# Editing a nanobody against Hha

The target was the hemolysin expression modulator Hha, from Gammaproteobacteria.

Target sequence: MEVKTKEDWLYQFRRCSSRETLEKVISHTRYKLTLAELEAFNSAVDHRLAELTMNKLYDRVPASVWKYVT

Starting nanobody, numbered sequentially along the chain: EVQLVESGGGLVQPGRSLTLSCAASGFTFSFSVRGWYRQAPGKQRELVAAITLFGTKYADSVKGRFTISRDNAKNSIYLQMNSLRPEDTALYYCAKYIRAGFLNFDESNVNYWGQGTQVTVSS

All structures and binding effects described here were inferred by computation, and none was observed in an experiment.

## Variant 1: F29L, L53V and L103Y

With F29L, L53V and L103Y, the modelled complex seemed more loosely bound than with the starting design, which remained the current lead. In the binder's CDR1, Phe29 had rested against target Glu23, Ile26, Val45 and Leu49 and shared a backbone hydrogen bond with Thr70. The backbone of binder Leu53, in CDR2, had bonded to target Arg30, while binder Leu103, in CDR3, only grazed target Asn42. The variant could not be placed reliably. A smaller leucine may have underfilled the Phe29 site, but that edit was not isolated.

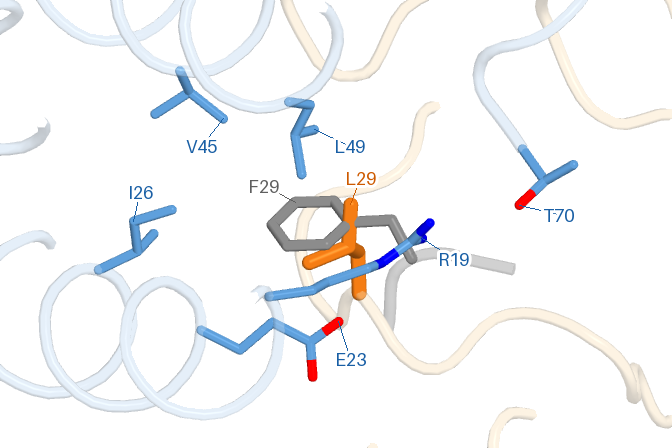
F29L near target Glu23, Ile26, Val45 and Leu49, with the old side chain gray, the new one orange and target residues blue. Only one of the repeated predictions is pictured each time, with dashes for its possible hydrogen bonds; the text counts only contacts that most of the models share.

## Variant 2: F29Y

With F29Y introduced, the predicted affinity for the target fell. Tyrosine added only a hydroxyl to the binder's ring, yet no dependable pose emerged. Beside target Ile26, Val45 and Leu49, that polar group may have lacked either room or a hydrogen-bonding partner.

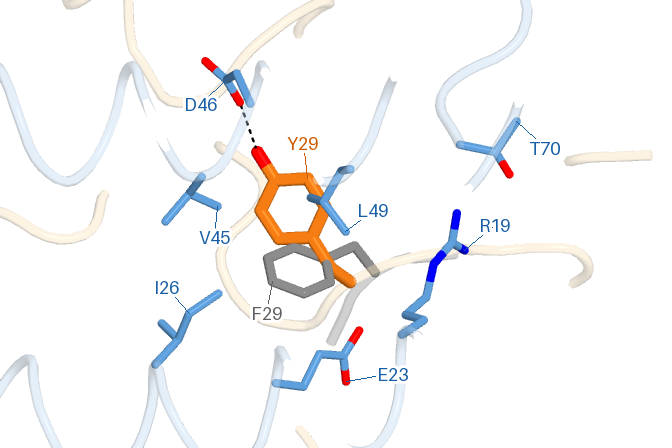
F29Y beside target Ile26, Val45, Asp46 and Leu49.

## Variant 3: F31N, F54Y and R99K

For F31N, F54Y and R99K, computed binding deteriorated relative to the current lead. Binder Phe31 had lain along target Glu23, Ile26, Ser27 and Arg30, and binder Phe54 had covered target Arg30, Leu33, Leu38, Phe41 and Asn42. In CDR3, Arg99 had leaned on target Asp46 and Trp66. The new arrangement was uncertain. Exchanging a broad ring for a small polar asparagine plausibly cost packing, although any of the edits could have contributed.

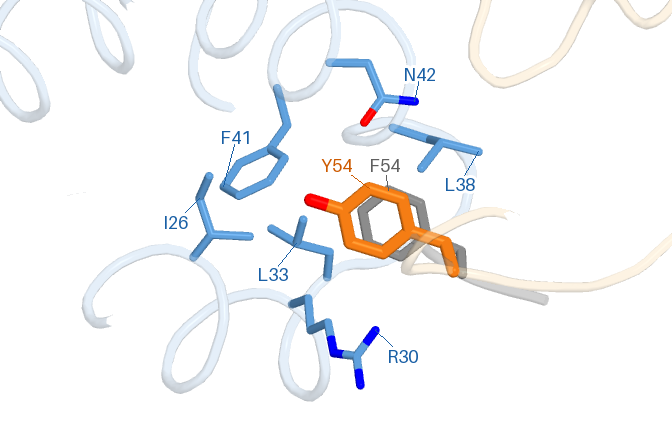
F54Y laid onto the earlier design's pose, near target Arg30, Leu33, Leu38, Phe41 and Asn42.

## Variant 4: F31I, I98N and G101R

With F31I, I98N and G101R, the predicted complex seemed less tightly bound. Binder Ile98 had only brushed target Trp66, and the backbone of binder Gly101 had hydrogen-bonded to target Asp46. The edits removed the ring at binder position 31 and made CDR3 more polar. Without a trustworthy pose, their effects could not be traced.

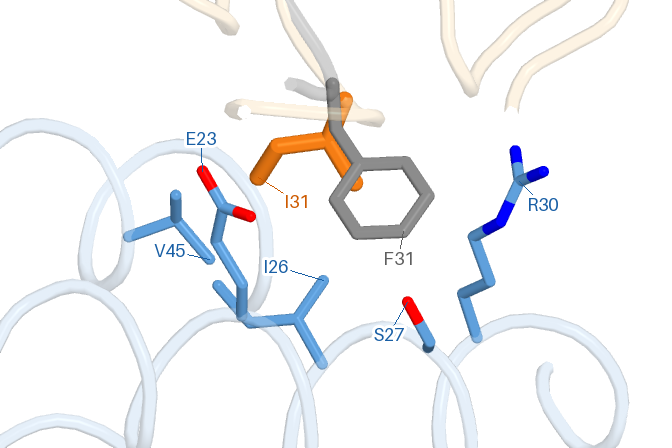
F31I beside target Glu23, Ile26, Ser27 and Arg30.

## Variant 5: F31R

With F31R alone, the computed affinity dropped, and the binder's position became uncertain. Arginine might seem a natural partner for target Glu23, but the same patch held hydrophobic Ile26 and positive Arg30. A flexible cation was probably a poor replacement for a flat ring spanning that surface.

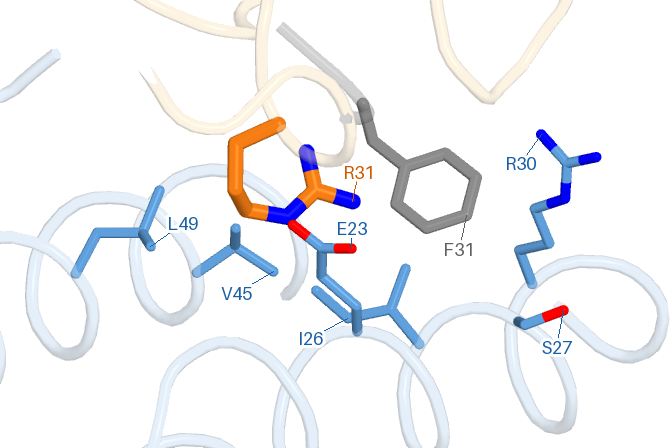
F31R laid onto the earlier design's pose, near target Glu23, Ile26, Ser27 and Arg30.

## Variant 6: F27S, F29M and K96Y

For F27S, F29M and K96Y, predicted binding worsened. Each original binder residue had engaged Thr70, the last residue of the target sequence: Phe27 and Phe29 through backbone hydrogen bonds, and Lys96 through packing. No reliable pose was found, so a disturbed hold on the target's chain end remained only a possible explanation.

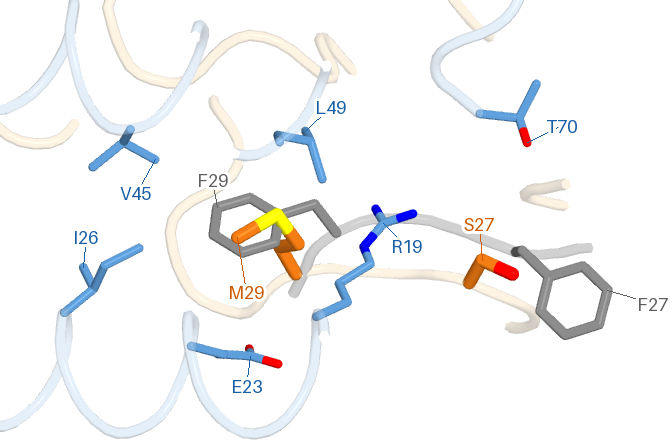
F29M and F27S near target Arg19, Glu23, Ile26 and Thr70.

## Variant 7: I98P

With I98P, the modelled complex seemed about as tightly bound as before. Proline settled against target Trp66, which isoleucine had scarcely reached. Binder Lys96 gained a hydrogen bond to the backbone of target Thr70, and binder Asn111 bonded to the backbones of target Trp66 and Val69. However, binder Phe54 lost its packing against target Arg30, Leu33 and Phe41. The gains and losses may have cancelled, and the current lead stayed unchanged.

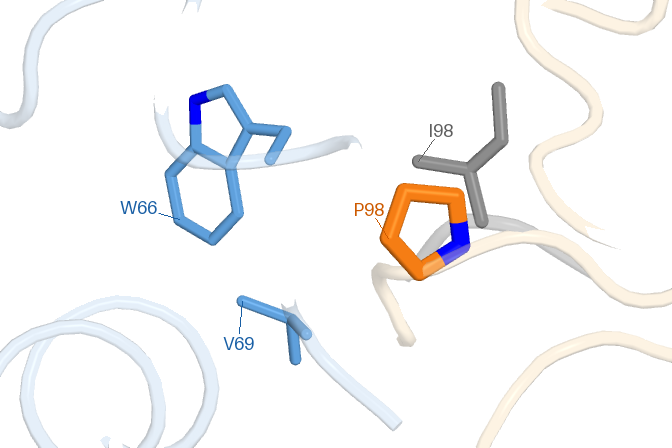
I98P beside target Trp66 and Val69.

## Variant 8: F29I, F31D and R99K

With F29I, F31D and R99K introduced, the predicted affinity fell sharply, and the model gave no clear placement. The binder lost both CDR1 rings that had contacted target Ile26, and its new Asp31 may have been repelled by target Glu23. Binder Lys99 preserved arginine's charge, but its separate effect was unknown.

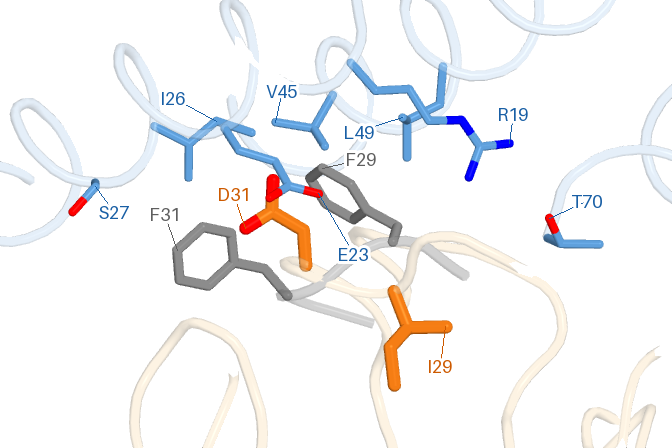
F29I and F31D laid onto the earlier design's pose, near target Glu23, Ile26, Val45 and Leu49.

## Variant 9: F31E

For F31E, computed binding deteriorated greatly. Glutamate could in principle have paired with target Arg30, but no credible pose supported this, and target Glu23 lay nearby. Both charges had now fared poorly at binder position 31, suggesting that nonpolar coverage mattered more there than a possible salt bridge.

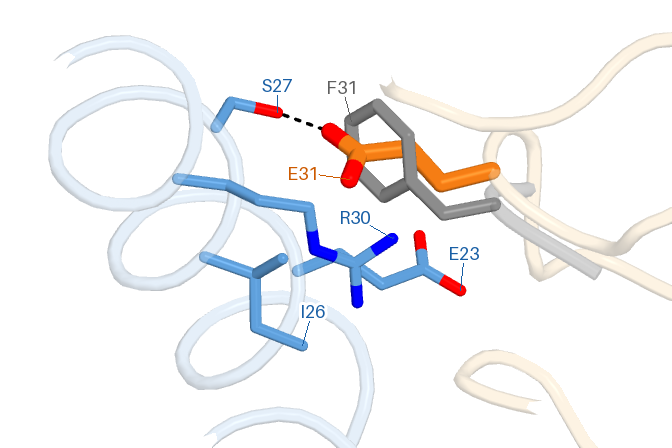
F31E beside target Glu23, Ile26, Ser27 and Arg30.

## Variant 10: R99W, A100H and L103V

With R99W, A100H and L103V, the complex was predicted to be more loosely bound. In the current lead, binder Arg99 lay against target Asp46 and Trp66, while the backbones of binder Ala100 and Gly101 bonded to that aspartate. Bulkier side chains may have distorted this stretch of CDR3, although the variant's geometry was too uncertain to confirm it.

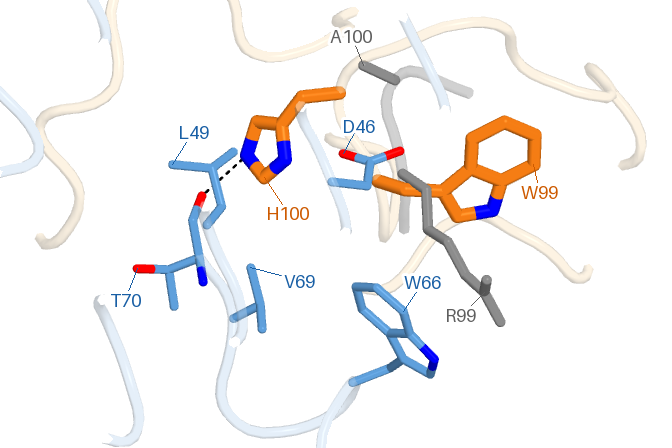
A100H and R99W near target Asp46, Leu49 and Trp66.

## Variant 11: T28E, F31Q and L53H

With T28E, F31Q and L53H introduced, the expected affinity declined. Binder Thr28 had made only glancing contact with target Arg19 and Thr70, whereas binder Phe31 and Leu53 had both engaged target Arg30. The new contacts could not be established. The result fitted the earlier losses at binder position 31 without singling out that edit.

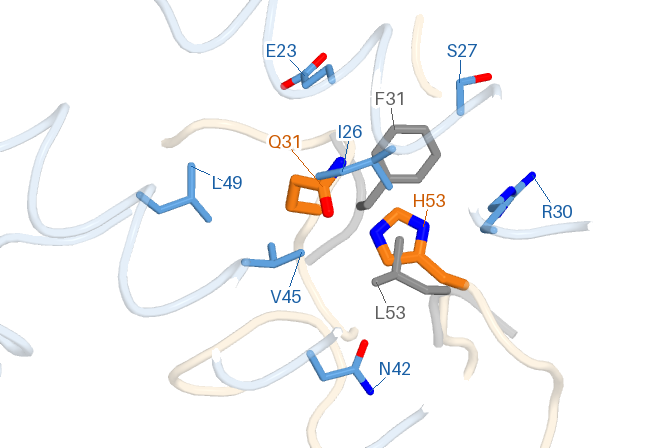
F31Q and L53H laid onto the earlier design's pose, near target Ile26, Ser27, Arg30 and Asn42.

## Variant 12: T28V, F54W and I98P

For T28V, F54W and I98P, predicted binding improved greatly, and the variant became the current lead. Binder Trp54 kept the packing against target Arg30, Leu33, Leu38, Phe41 and Asn42 and added a hydrogen bond to Asn42. Unlike phenylalanine, tryptophan carries a ring NH that can donate such a bond. Binder Pro98 rested on target Trp66 and Val69, while binder Val28 stayed peripheral.

CDR1 adjusted too: binder Phe27, Phe29 and Ser30 gained packing against target Glu20, Leu22 and Glu23, respectively, although binder Phe31 lost contact with target Arg30. Since I98P alone had been roughly neutral, the gain needed at least one of the other edits. The larger ring may have held CDR2 in place while proline seated CDR3, but F54W was never tested alone.

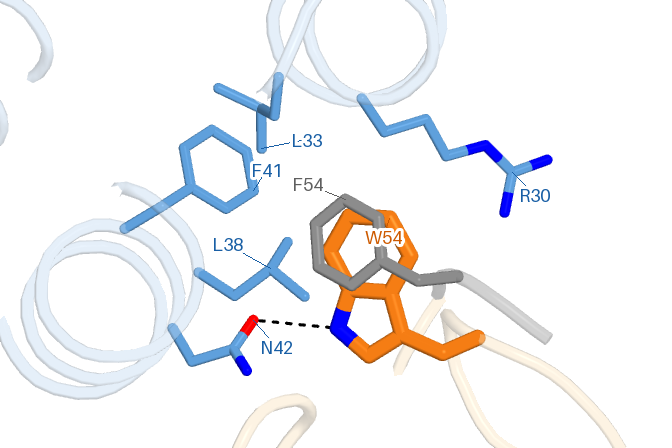
F54W among target Arg30, Leu33, Leu38, Phe41 and Asn42.

## Variant 13: R99Y

With R99Y, the modelled complex seemed more tightly bound, and this edit joined T28V, F54W and I98P in the current lead. Tyrosine met target Asp46 and Trp66 just as arginine had, and binder Phe29 lost contact with target Val45, so the contacts did not explain the gain. A more rigid aromatic side chain may have fitted better beside the target's tryptophan.

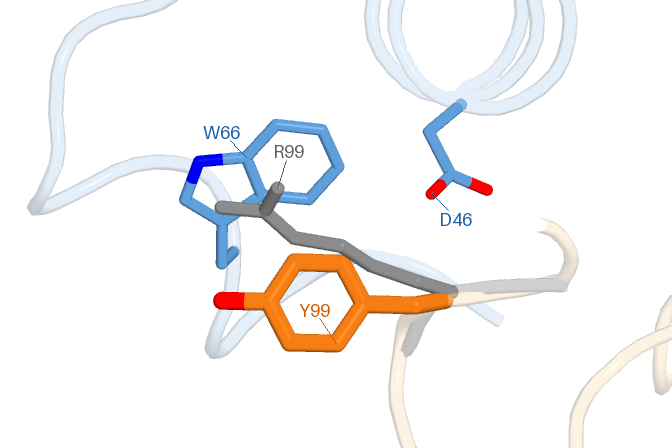
R99Y beside target Asp46 and Trp66.

## Variant 14: F27S, K96S and Y99F

With F27S, K96S and Y99F introduced, the computed affinity fell steeply, leaving no dependable pose. In the current lead, binder Phe27 covered target Arg19, Glu20 and Thr70. Binder Lys96 also lay against target Thr70 and hydrogen-bonded to the backbone of Val69. Serines were probably too short for either role, and the cost of removing the hydroxyl from binder Tyr99 could not be separated.

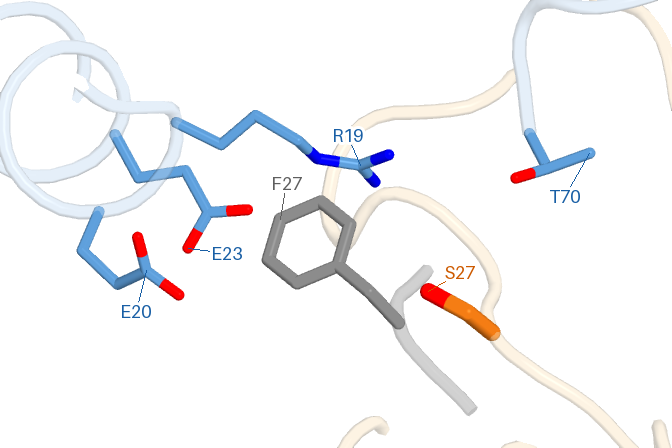
F27S near target Arg19, Glu20, Glu23 and Thr70.

## Variant 15: F31I

For F31I, predicted binding deteriorated markedly. The current lead's Phe31 spanned target Glu23, Ile26, Ser27 and, once again, Arg30. Isoleucine kept only Ile26 of these and added Leu49. Nearby, binder Phe27 lost its packing against target Glu20 and Thr70, and binder Phe29 lost Leu22, although binder Phe29 and Lys96 made new contacts with Thr70. Hydrophobicity alone thus appeared insufficient, and the ring's shape may have helped to position the whole loop.

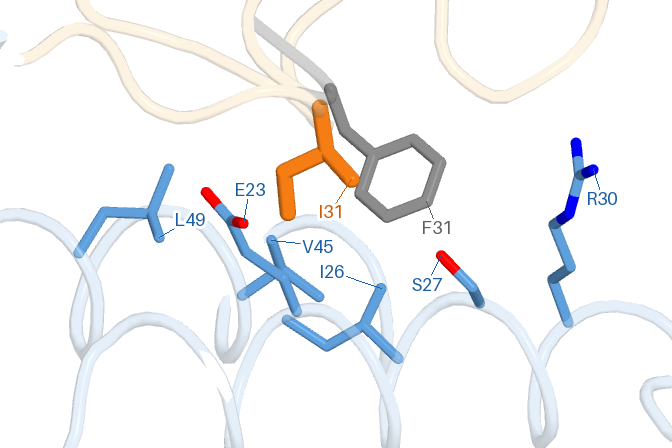
F31I near target Glu23, Ile26, Arg30 and Leu49.

## Variant 16: L53D, A100N and N111I

With L53D, A100N and N111I, the modelled complex seemed far more loosely bound, and its arrangement was unresolved. Binder Leu53 had been lying against target Ile26 and Arg30, and the backbone of binder Ala100 had bonded to target Asp46. Binder Asn111 had touched target Lys67 and hydrogen-bonded to the backbones of Trp66 and Val69, which an isoleucine side chain cannot do. Both packing and polar contacts were therefore plausibly lost.

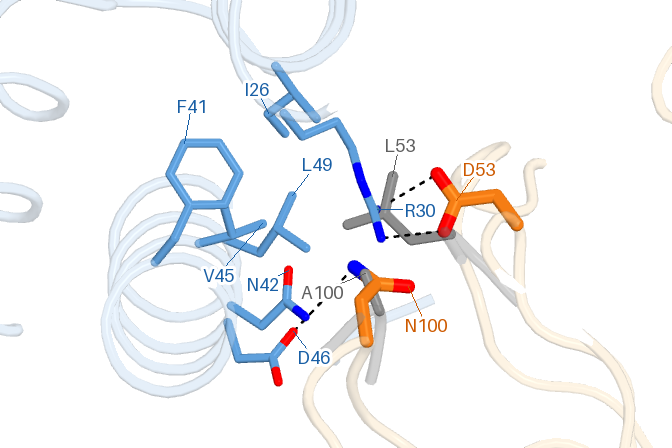
A100N and L53D near target Ile26, Arg30, Asn42 and Asp46.

## Variant 17: W54F, Y99G and G101R

With W54F, Y99G and G101R introduced, the predicted affinity decreased. Binder Phe54 retained only target Leu33 and Leu38, and binder Gly99 lost target Trp66 and merely skimmed Asp46 and Leu49. Binder Arg101 kept its backbone bond to target Asp46, packed along Asn42, Ser43 and Asp46, hydrogen-bonded to Ser43 and formed a salt bridge with Glu39. The neighboring binder Phe102, however, lost its own backbone bond to that aspartate. Arginine's new contacts apparently did not offset the losses, and its individual value remained open.

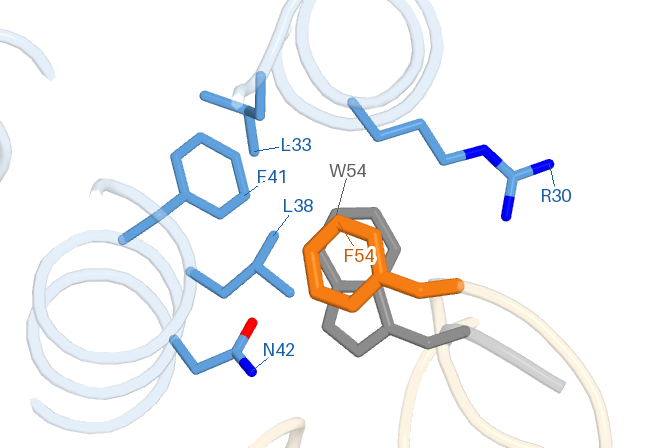
W54F among target Arg30, Leu33, Leu38, Phe41 and Asn42.

## Variant 18: K96H

For K96H, computed binding became much weaker. Histidine still touched target Thr70 but lost lysine's hydrogen bond to the backbone of Val69, and binder Phe27 slipped off target Glu20. Shorter and usually neutral, histidine probably lacked the reach and charge that suited lysine to the target's chain end.

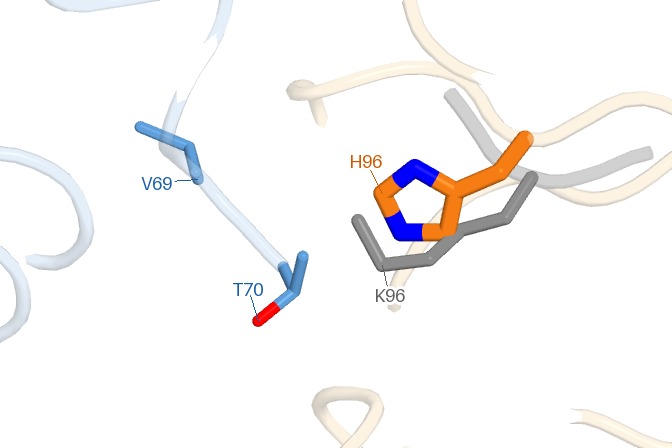
K96H beside target Val69 and Thr70.

## Variant 19: L53D

With L53D alone, the predicted complex seemed far more loosely bound, with no reliable placement. Leucine had packed against target Ile26 and Arg30 while its backbone bonded to the arginine. Although aspartate offered a complementary charge, it would have given up nonpolar contact and been costly to strip of water beside Ile26. This edit could also account for much of the loss in variant 16.

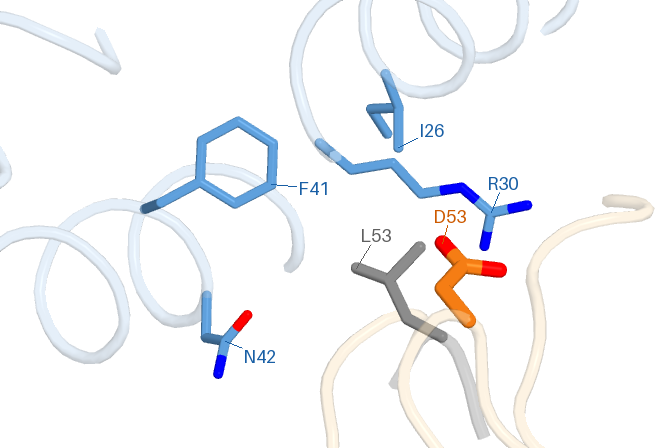
L53D laid onto the earlier design's pose, near target Ile26, Arg30, Phe41 and Asn42.

## The final design

The best design overall was variant 13, carrying T28V, F54W, I98P and R99Y. It was predicted to bind far better than the starting nanobody, and its interface was modelled with confidence.

Final sequence: EVQLVESGGGLVQPGRSLTLSCAASGFVFSFSVRGWYRQAPGKQRELVAAITLWGTKYADSVKGRFTISRDNAKNSIYLQMNSLRPEDTALYYCAKYPYAGFLNFDESNVNYWGQGTQVTVSS

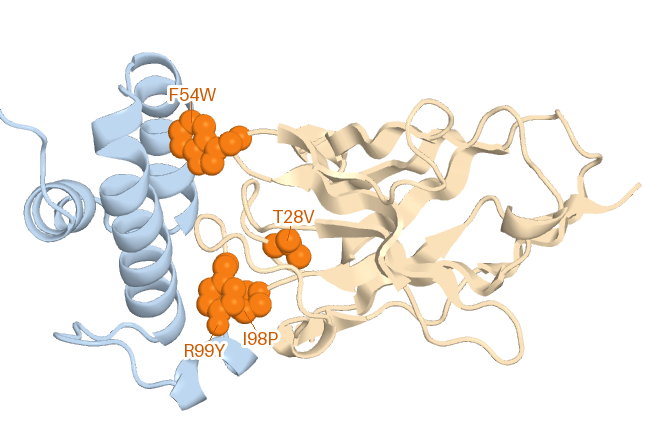
The final complex, with the target pale blue, the binder pale orange and the side chains changed from the start as orange spheres.

## What Hha wanted from a binder

The predictions favored broad, largely nonpolar side chains against the target's helices. Binder Phe29, Phe31 and Leu53 gathered around target Ile26, with binder Phe27 nearby on target Arg19 and Glu20. Tyrosine was preferred to arginine at binder position 99, beside target Asp46 and Trp66. Binder Trp54, hydrogen-bonded to target Asn42, and binder Pro98, against target Trp66 and Val69, were favored as part of a combination.

The favored models also kept specific polar anchors. Binder Ser30 bonded to target Glu23, the backbone of binder residues 100 to 102 held target Asp46, and binder Lys96 and Asn111 bonded to the backbone near the target's end.

The predictions argued against charge or isoleucine at binder position 31, an added hydroxyl at 29, aspartate at 53 and histidine at 96. Around target Glu23 and Arg30, they favored keeping well-fitted nonpolar packing over trading it for an opposite charge.